Client: The target is the T9SS type A sorting domain-containing protein from Salegentibacter sp. BLCTC.

Target sequence: KSSLNVSLAPNPVNSGGTMELLTDFPEEELETMHLSIHNLNGGLIQQMKSNSKSTNITLPYNLEIGVYILKIETKSIYKSLKFIVK

Starting minibinder: MLSDWQKLAEILRIAGNDSLSDDEALERLARVFEKAGLKKQAEEAREALKTPEGRKKFREKWEKIAGRIIDELGEHAQEYTDALADRIVAKYIQ

In silico complex, binder last:
Amino acid sequence: KSSLNVSLAPNPVNSGGTMELLTDFPEEELETMHLSIHNLNGGLIQQMKSNSKSTNITLPYNLEIGVYILKIETKSIYKSLKFIVK
Amino acid sequence: MLSDWQKLAEILRIAGNDSLSDDEALERLARVFEKAGLKKQAEEAREALKTPEGRKKFREKWEKIAGRIIDELGEHAQEYTDALADRIVAKYIQ
Repeated sequence: KSSLNVSLAPNPVNSGGTMELLTDFPEEELETMHLSIHNLNGGLIQQMKSNSKSTNITLPYNLEIGVYILKIETKSIYKSLKFIVK
Repeated sequence: MLSDWQKLAEILRIAGNDSLSDDEALERLARVFEKAGLKKQAEEAREALKTPEGRKKFREKWEKIAGRIIDELGEHAQEYTDALADRIVAKYIQ
């Protein structure tokens, strides 16, 4: 069973739109949480730090429609999620 | 060789880009189809490039297909597995 949950909404999201990342990570992990968004070719779109169970992520204006990856990294947690920009 | 997620991403990026001329959209779609091993679809794109009506019709087809793909991905937003991508490619692209 998964012991650590994440959700990202809305998905699909409009270019320039804001997504909310929700996690149930313990506070110790949140202190070091780093988020990055990549296209499927590995290109970095943006990155940020967060120390909260709820993080708003606003996408660049004019981001191309397609499939992207949100990478979530902490001291001991690594997760990646695909999402759709429409 | 493109994975099914890569095929979906490229088709959405090109078919969803209203700024491309019909010629450019079809040329890029043909190349994606070739990379994906979709020889029939690539040939259809190149045949469509021969006339203005063919270009417009083909582009409209793939814009509609892209919209349907986006809608189905939205219906499964909580779990994007490789199996889902495989099913969507089989349903809409192959």

Consultant: All structures and binding changes discussed here are computed, and none is confirmed by measurement.

Client: What does W5K/E10L do? Binder Trp5 rests against target Val67 and Lys82, while Glu10 grazes target Asn41.

Consultant: It is predicted to weaken binding greatly, and no reliable pose emerges. Lysine probably cannot replace the broad ring covering those strand residues, though either mutation could contribute.

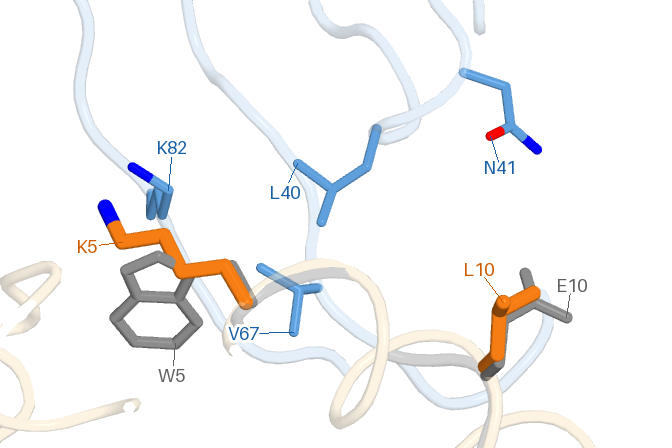
W5K/E10L on the earlier pose, with old side chains gray, new ones orange, and target Leu40, Asn41, Val67 and Lys82 blue. These views use one predicted model apiece and draw its polar contacts as dashes; some don't hold up in repeat predictions, and the text doesn't count them.

Client: And L12I/L73I? Leu12 brushes target Ile65 and Gly66, and Leu73 lies against target Ile84.

Consultant: Predicted binding is far weaker, with no dependable pose. Isoleucine is also hydrophobic but branches nearer the backbone, so shape may matter at one or both sites.

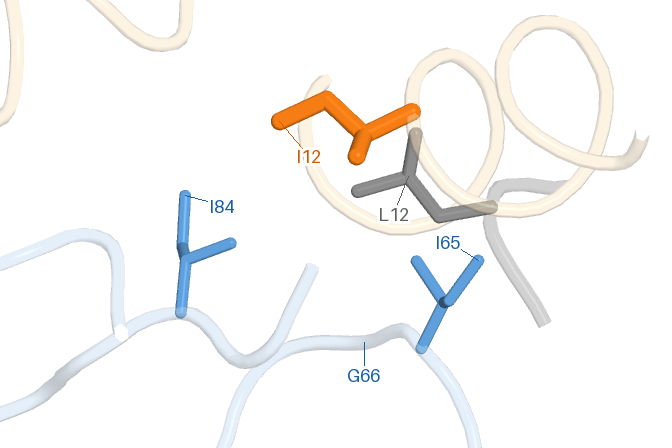
L12I near target Ile65, Gly66 and Ile84.

Client: What about A77R? This loop alanine touches target Asn11 and hydrogen-bonds to it through its backbone.

Consultant: It is predicted to weaken binding. Arg77 holds no steady contact and binder Tyr80 stops packing against target Asn11, although binder Gln78 gains a hydrogen bond to target Leu8's backbone. The long side chain may displace the loop.

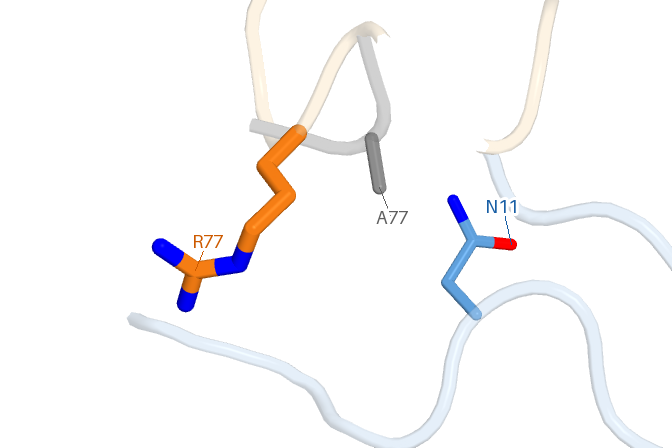
A77R beside target Asn11.

Client: D4A/I93V changes the first and last helices, at positions without steady target contact.

Consultant: The pair is predicted to strengthen binding and becomes the working design. Neither new residue engages the target, but binder Ile70 now packs against target Pro12. The contacts do not explain how the mutations cause that.

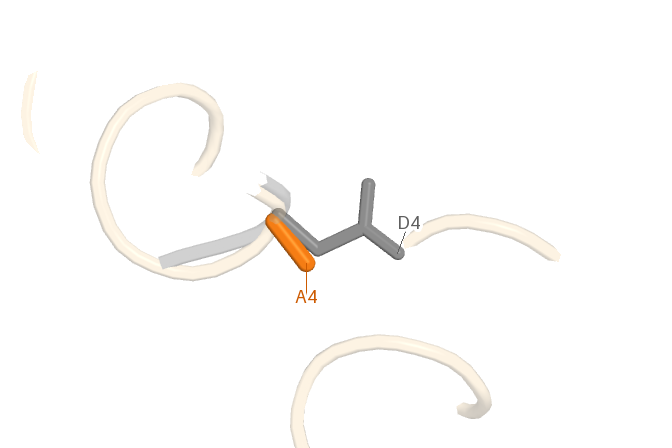
D4A, with no target residue close enough to draw.

Client: How about I70L/G74P? Ile70, in the fourth helix, meets target Pro12 and Lys86; loop residue Gly74 skims target Asn11 and Pro12.

Consultant: Binding is predicted to weaken sharply, leaving no trustworthy pose. Proline restricts the backbone where glycine is flexible, which might distort the loop, but the pair cannot isolate that.

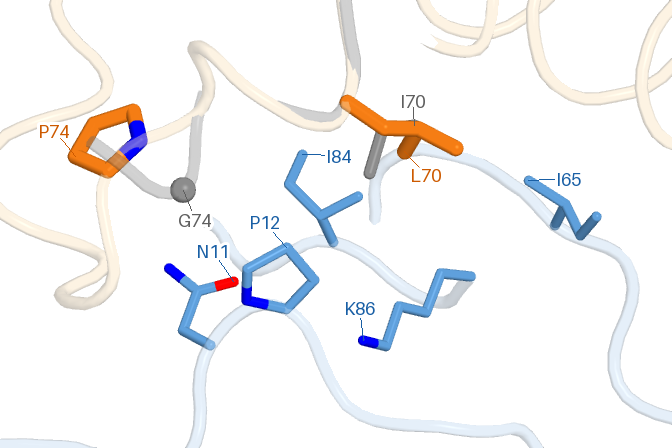
I70L/G74P on the earlier pose, near target Asn11, Pro12 and Lys86.

Client: And G74P alone, at that light contact with target Asn11 and Pro12?

Consultant: It too is predicted to weaken binding greatly, without a reliable pose. In this sequence, the loop apparently cannot accommodate proline.

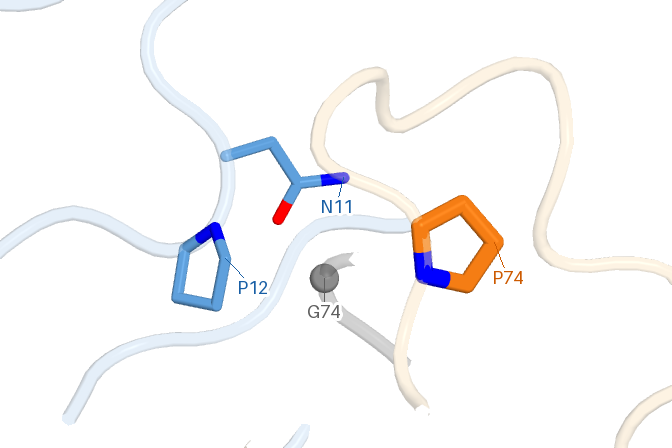
G74P on the earlier pose, beside target Asn11 and Pro12.

Client: What of R31E/Q41R/G74P/Y80F? Arg31 and Gln41 lack steady target contacts, and Gly74 skims target Asn11 and Pro12. Loop residue Tyr80 hydrogen-bonds to target Asn11 and packs against it, Lys82 and Ile84.

Consultant: This variant is predicted to strengthen binding greatly, and all four mutations enter the working design. The backbones of binder Pro74 and Glu75 now hydrogen-bond to target Asn11, while Phe80 keeps only target Ile84. Binder Leu12 shifts from target Gly66 to Ile84, and binder Leu73 gains target Pro12. Binder Ala9 and Arg13 lose their packing against target Leu40 and Glu64, respectively.

Perhaps removing the tyrosine hydroxyl frees target Asn11 to pair with a loop shape that proline stabilizes. No single mutation can take the credit, but proline's effect evidently depends on its companions.

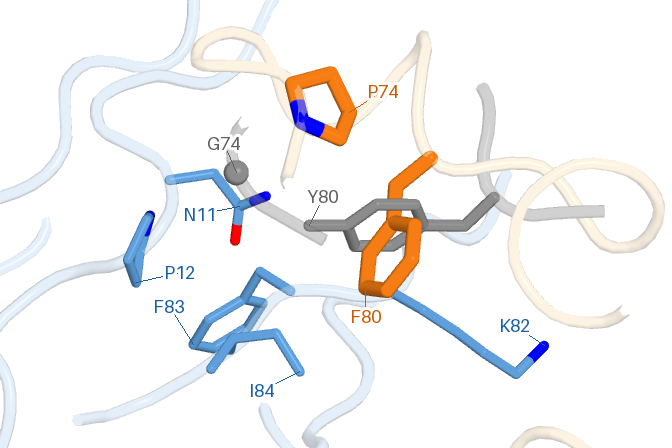
Y80F and G74P with target Asn11, Pro12, Lys82 and Ile84.

Client: Consider L8N/L12F/L73I/A77E. Binder Leu8 grazes target Val67, Leu12 meets target Ile84, and Leu73 spans target Pro12 and Ile84. Ala77 nestles against target Leu8 and Asn11, pairing backbones with the former.

Consultant: Much weaker binding is predicted, and the pose is uncertain. Reshaping the hydrophobic contacts or crowding a charge against the target strand could each be responsible.

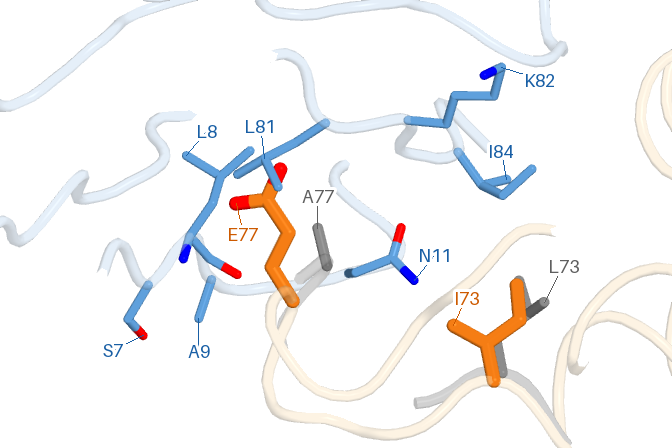
A77E and L73I on the earlier pose, near target Leu8, Asn11 and Ile84.

Client: What does L12N do to the first helix's contact with target Ile84?

Consultant: It is predicted to weaken binding severely, with no credible pose. A polar amide is probably a poor partner for that hydrophobic side chain.

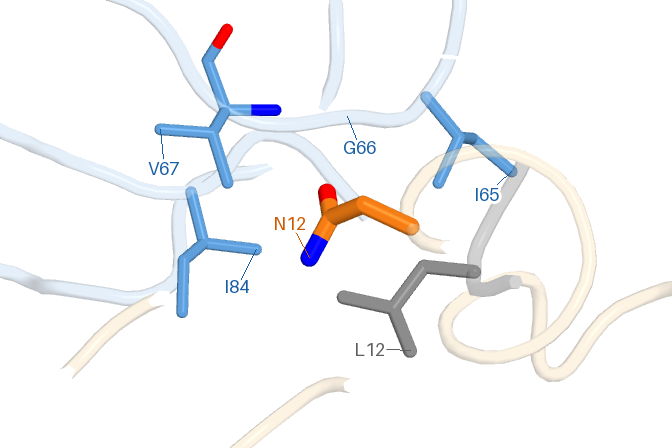
L12N near target Ile65, Gly66, Val67 and Ile84.

Client: And I70L alone, where isoleucine lies against target Pro12 and Lys86?

Consultant: That is predicted to strengthen binding, so it joins the working design. Leu70 only brushes target Pro12, Ile84 and Lys86, so contacts do not explain the gain. Leucine's greater preference for helices might.

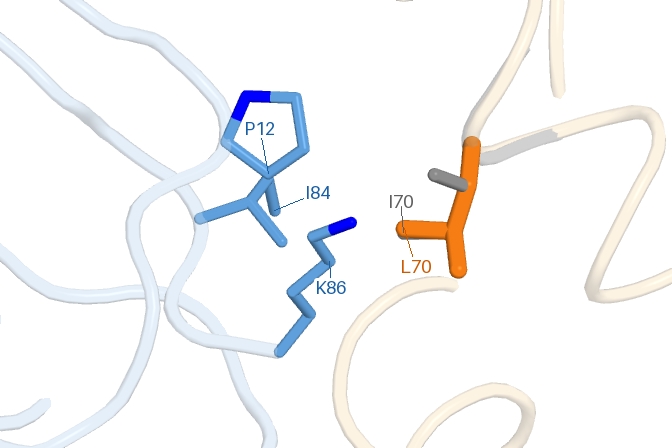
I70L with target Pro12, Ile84 and Lys86.

Client: What about Q6E/R13K/P74L/Q78G? Gln6 grazes target Leu40, Arg13 grazes target Glu64 and Ile65, and Pro74's backbone bonds to target Asn11. Loop residue Gln78 covers target Val6, Ser7 and Leu81, hydrogen-bonding to Ser7 and the Leu8 backbone.

Consultant: Predicted binding weakens drastically, and no pose is dependable. Losing glutamine's hydrogen bonds and proline's rigidity are both plausible causes.

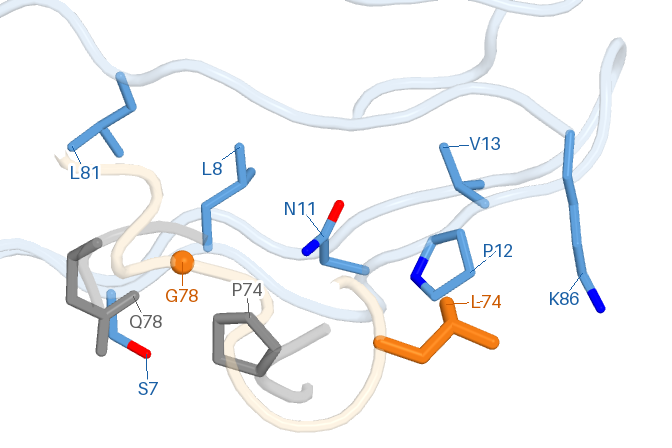
Q78G and P74L on the earlier pose, near target Ser7, Leu8, Asn11 and Leu81.

Client: And G16Q/P74L? Gly16 lightly touches target Ile65, and Pro74 has its bond to target Asn11.

Consultant: This is also predicted to weaken binding greatly, with no settled pose. The shared P74L suggests the loop needs proline, though glutamine could crowd the first helix's contact.

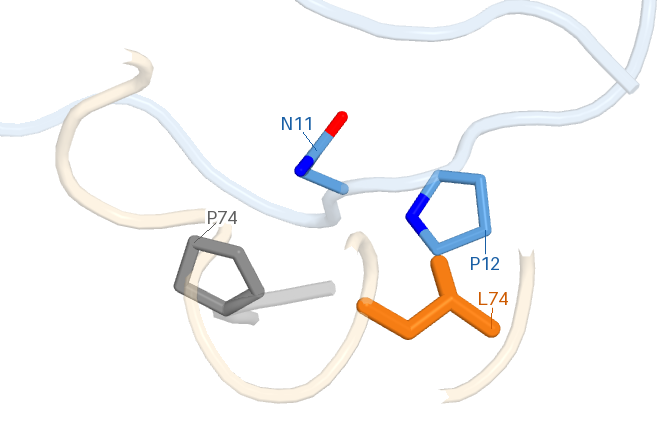
P74L on the earlier pose, beside target Asn11 and Pro12.

Client: How does E75S/A77Y fare? Glu75 pairs backbones with target Asn11; Ala77 does so with target Leu8 and touches both.

Consultant: The prediction is far weaker binding, without a convincing pose. Serine can still offer a backbone bond, so tyrosine's bulk is the likelier cause, consistent with A77R but not isolated here.

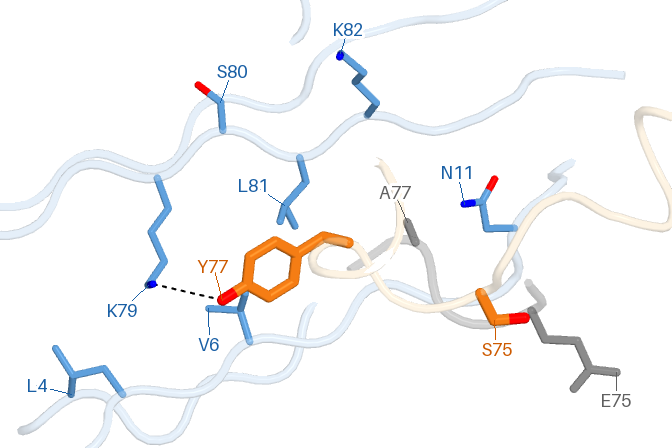
A77Y and E75S near target Val6, Asn11, Leu81 and Lys82.

Client: Q78H replaces the glutamine that reaches target Val6, Ser7, Leu8 and Leu81. What follows?

Consultant: Binding is predicted to weaken greatly. His78 merely packs against target Ser7, without the hydrogen bonds. Binder Trp5 also loses target Leu40, and binder Asp82 its salt bridge to target Lys82. The rigid ring probably cannot place its polar atoms where the flexible amide does.

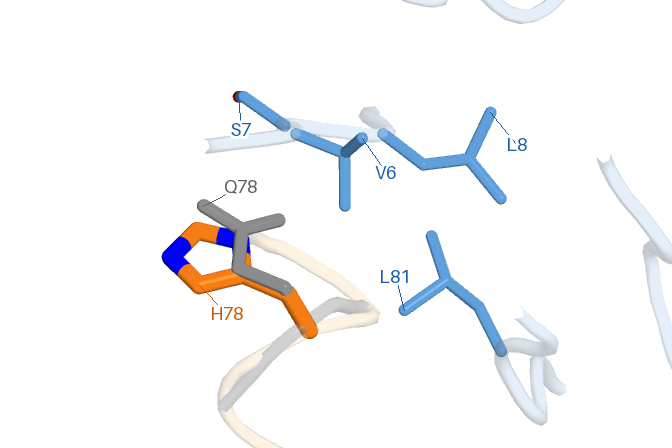
Q78H with target Val6, Ser7, Leu8 and Leu81.

Client: What about K56R/A66R/T81N? Lys56 and Ala66 sit in the fourth helix and Thr81 in the loop, all without steady target contact.

Consultant: Together they are predicted to strengthen binding, and they carry forward. Arg66 brushes target Ile65 and Lys86, and binder Arg13 settles against target Ile65, while binder Asp82 loses its salt bridge. These small shifts do not clearly explain the gain, but that bridge appears dispensable.

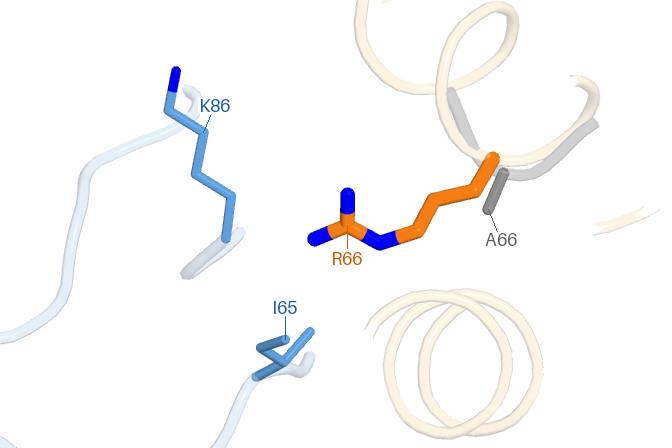
A66R near target Ile65 and Lys86.

Client: P74G restores the starting glycine where proline's backbone bonds to target Asn11. What happens?

Consultant: It is predicted to weaken binding sharply, leaving no reliable pose. Glycine could form the same bond, so the remodelled loop probably relies on proline's stiffness, unlike the earlier loop.

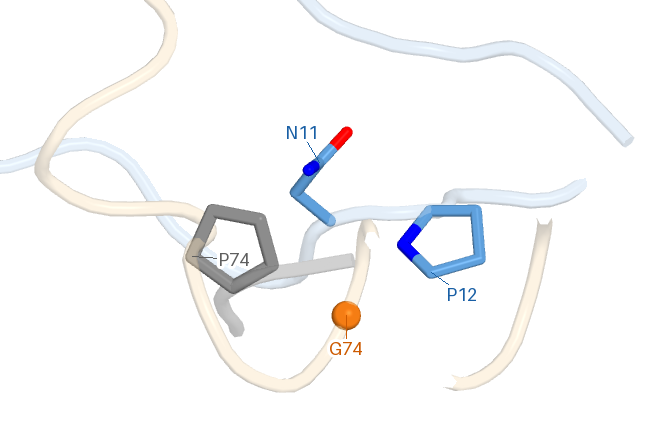
P74G on the earlier pose, beside target Asn11 and Pro12.

Client: And L70A/L73K/Q78Y? Leu70 now rests against target Lys86, Leu73 against target Pro12 and Ile84, and Gln78 bonds to target Ser7 and Leu8.

Consultant: Far weaker binding is expected, with the pose unresolved. The variant shortens one leucine, puts charge on a hydrophobic patch and removes the amide; any of these might suffice.

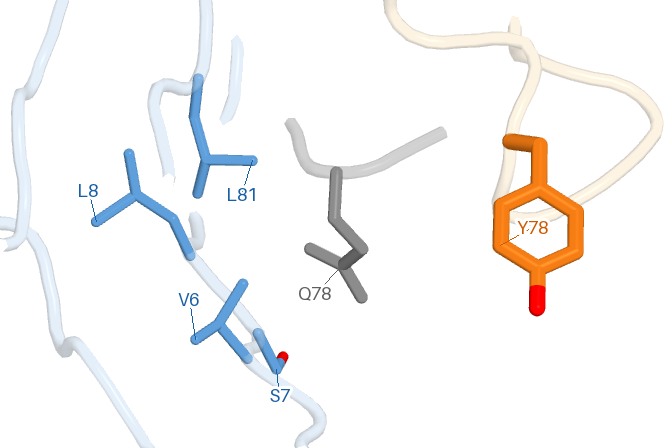
Q78Y on the earlier pose, near target Val6, Ser7, Leu8 and Leu81.

Client: What does L70I do at that contact with target Lys86?

Consultant: The reversal is predicted to weaken binding greatly. Ile70 only skims target Pro12, although binder Ala77 gains target Phe83. As with I70L, leucine seems better shaped for this helical site.

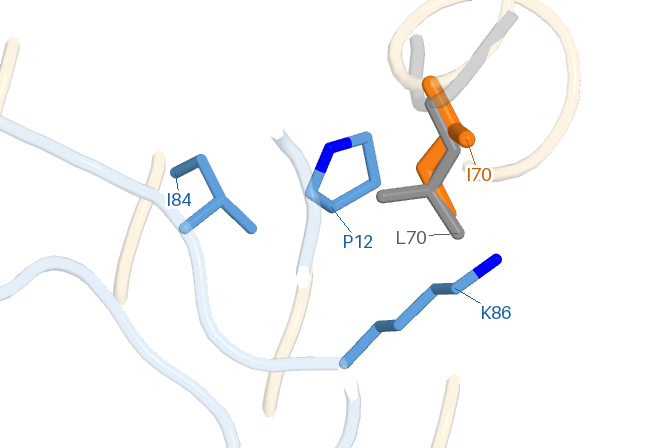
L70I with target Pro12, Ile84 and Lys86.

Client: How about Q6D/E75L/F80V? Gln6 grazes target Leu40, Glu75 pairs backbones with target Asn11, and Phe80 leans on target Ile84.

Consultant: It is predicted to weaken binding by a wide margin. Those contacts persist, Leu75 adds target Pro10, and binder Ala77 adds target Phe83. However, binder Trp5, Leu12 and Gln78 lose target Leu40, Ile84 and Val6, respectively. The smaller valine may loosen the surrounding packing, though the mutations' effects cannot be separated.

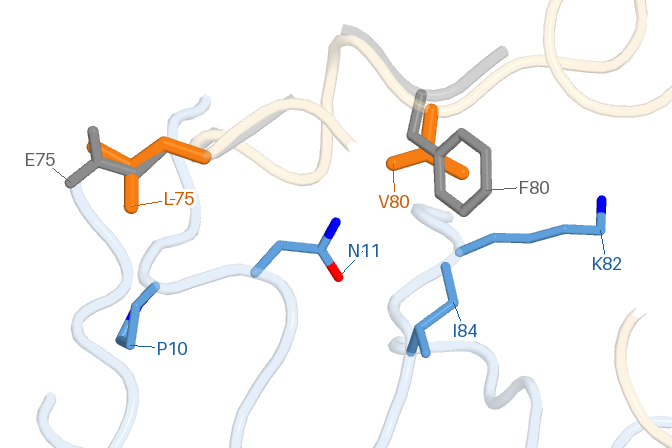
E75L and F80V with target Pro10, Asn11, Lys82 and Ile84.

Client: Which design is best overall?

Consultant: The working design carrying D4A/R31E/Q41R/K56R/A66R/I70L/G74P/Y80F/T81N/I93V, which is predicted to bind far more strongly than the start, with a confidently modelled interface.

Its sequence: MLSAWQKLAEILRIAGNDSLSDDEALERLAEVFEKAGLKKRAEEAREALKTPEGRRKFREKWEKIRGRILDELPEHAQEFNDALADRIVAKYVQ

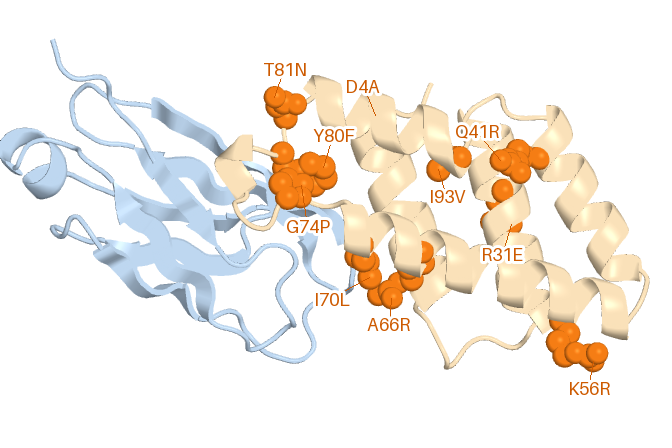
The final complex, with the target pale blue, the binder pale orange and side chains that differ from the start as orange spheres.

Client: What does this target want from a binder?

Consultant: The predictions favor hydrophobic cover over its strands and neighboring loops: binder Trp5 on target Leu40, Val67 and Lys82, binder Ala9 on target Val67, and binder Leu12, Leu73 and Phe80 around target Ile84. At binder position 70, beside target Lys86, they prefer leucine to isoleucine.

They also favor a loop that hydrogen-bonds through its backbone, from binder Pro74 and Glu75 to target Asn11 and from a small Ala77 to target Leu8. Binder Gln78 adds an amide for target Ser7 and Leu8. Proline is favored only after arriving with R31E/Q41R/Y80F.

The models argue against a polar residue at binder position 12, bulk at 77, and replacing Gln78 or the established Pro74. Changes to binder Trp5 and Leu73, or shrinking Phe80, also look risky, though that evidence comes only from combined mutations.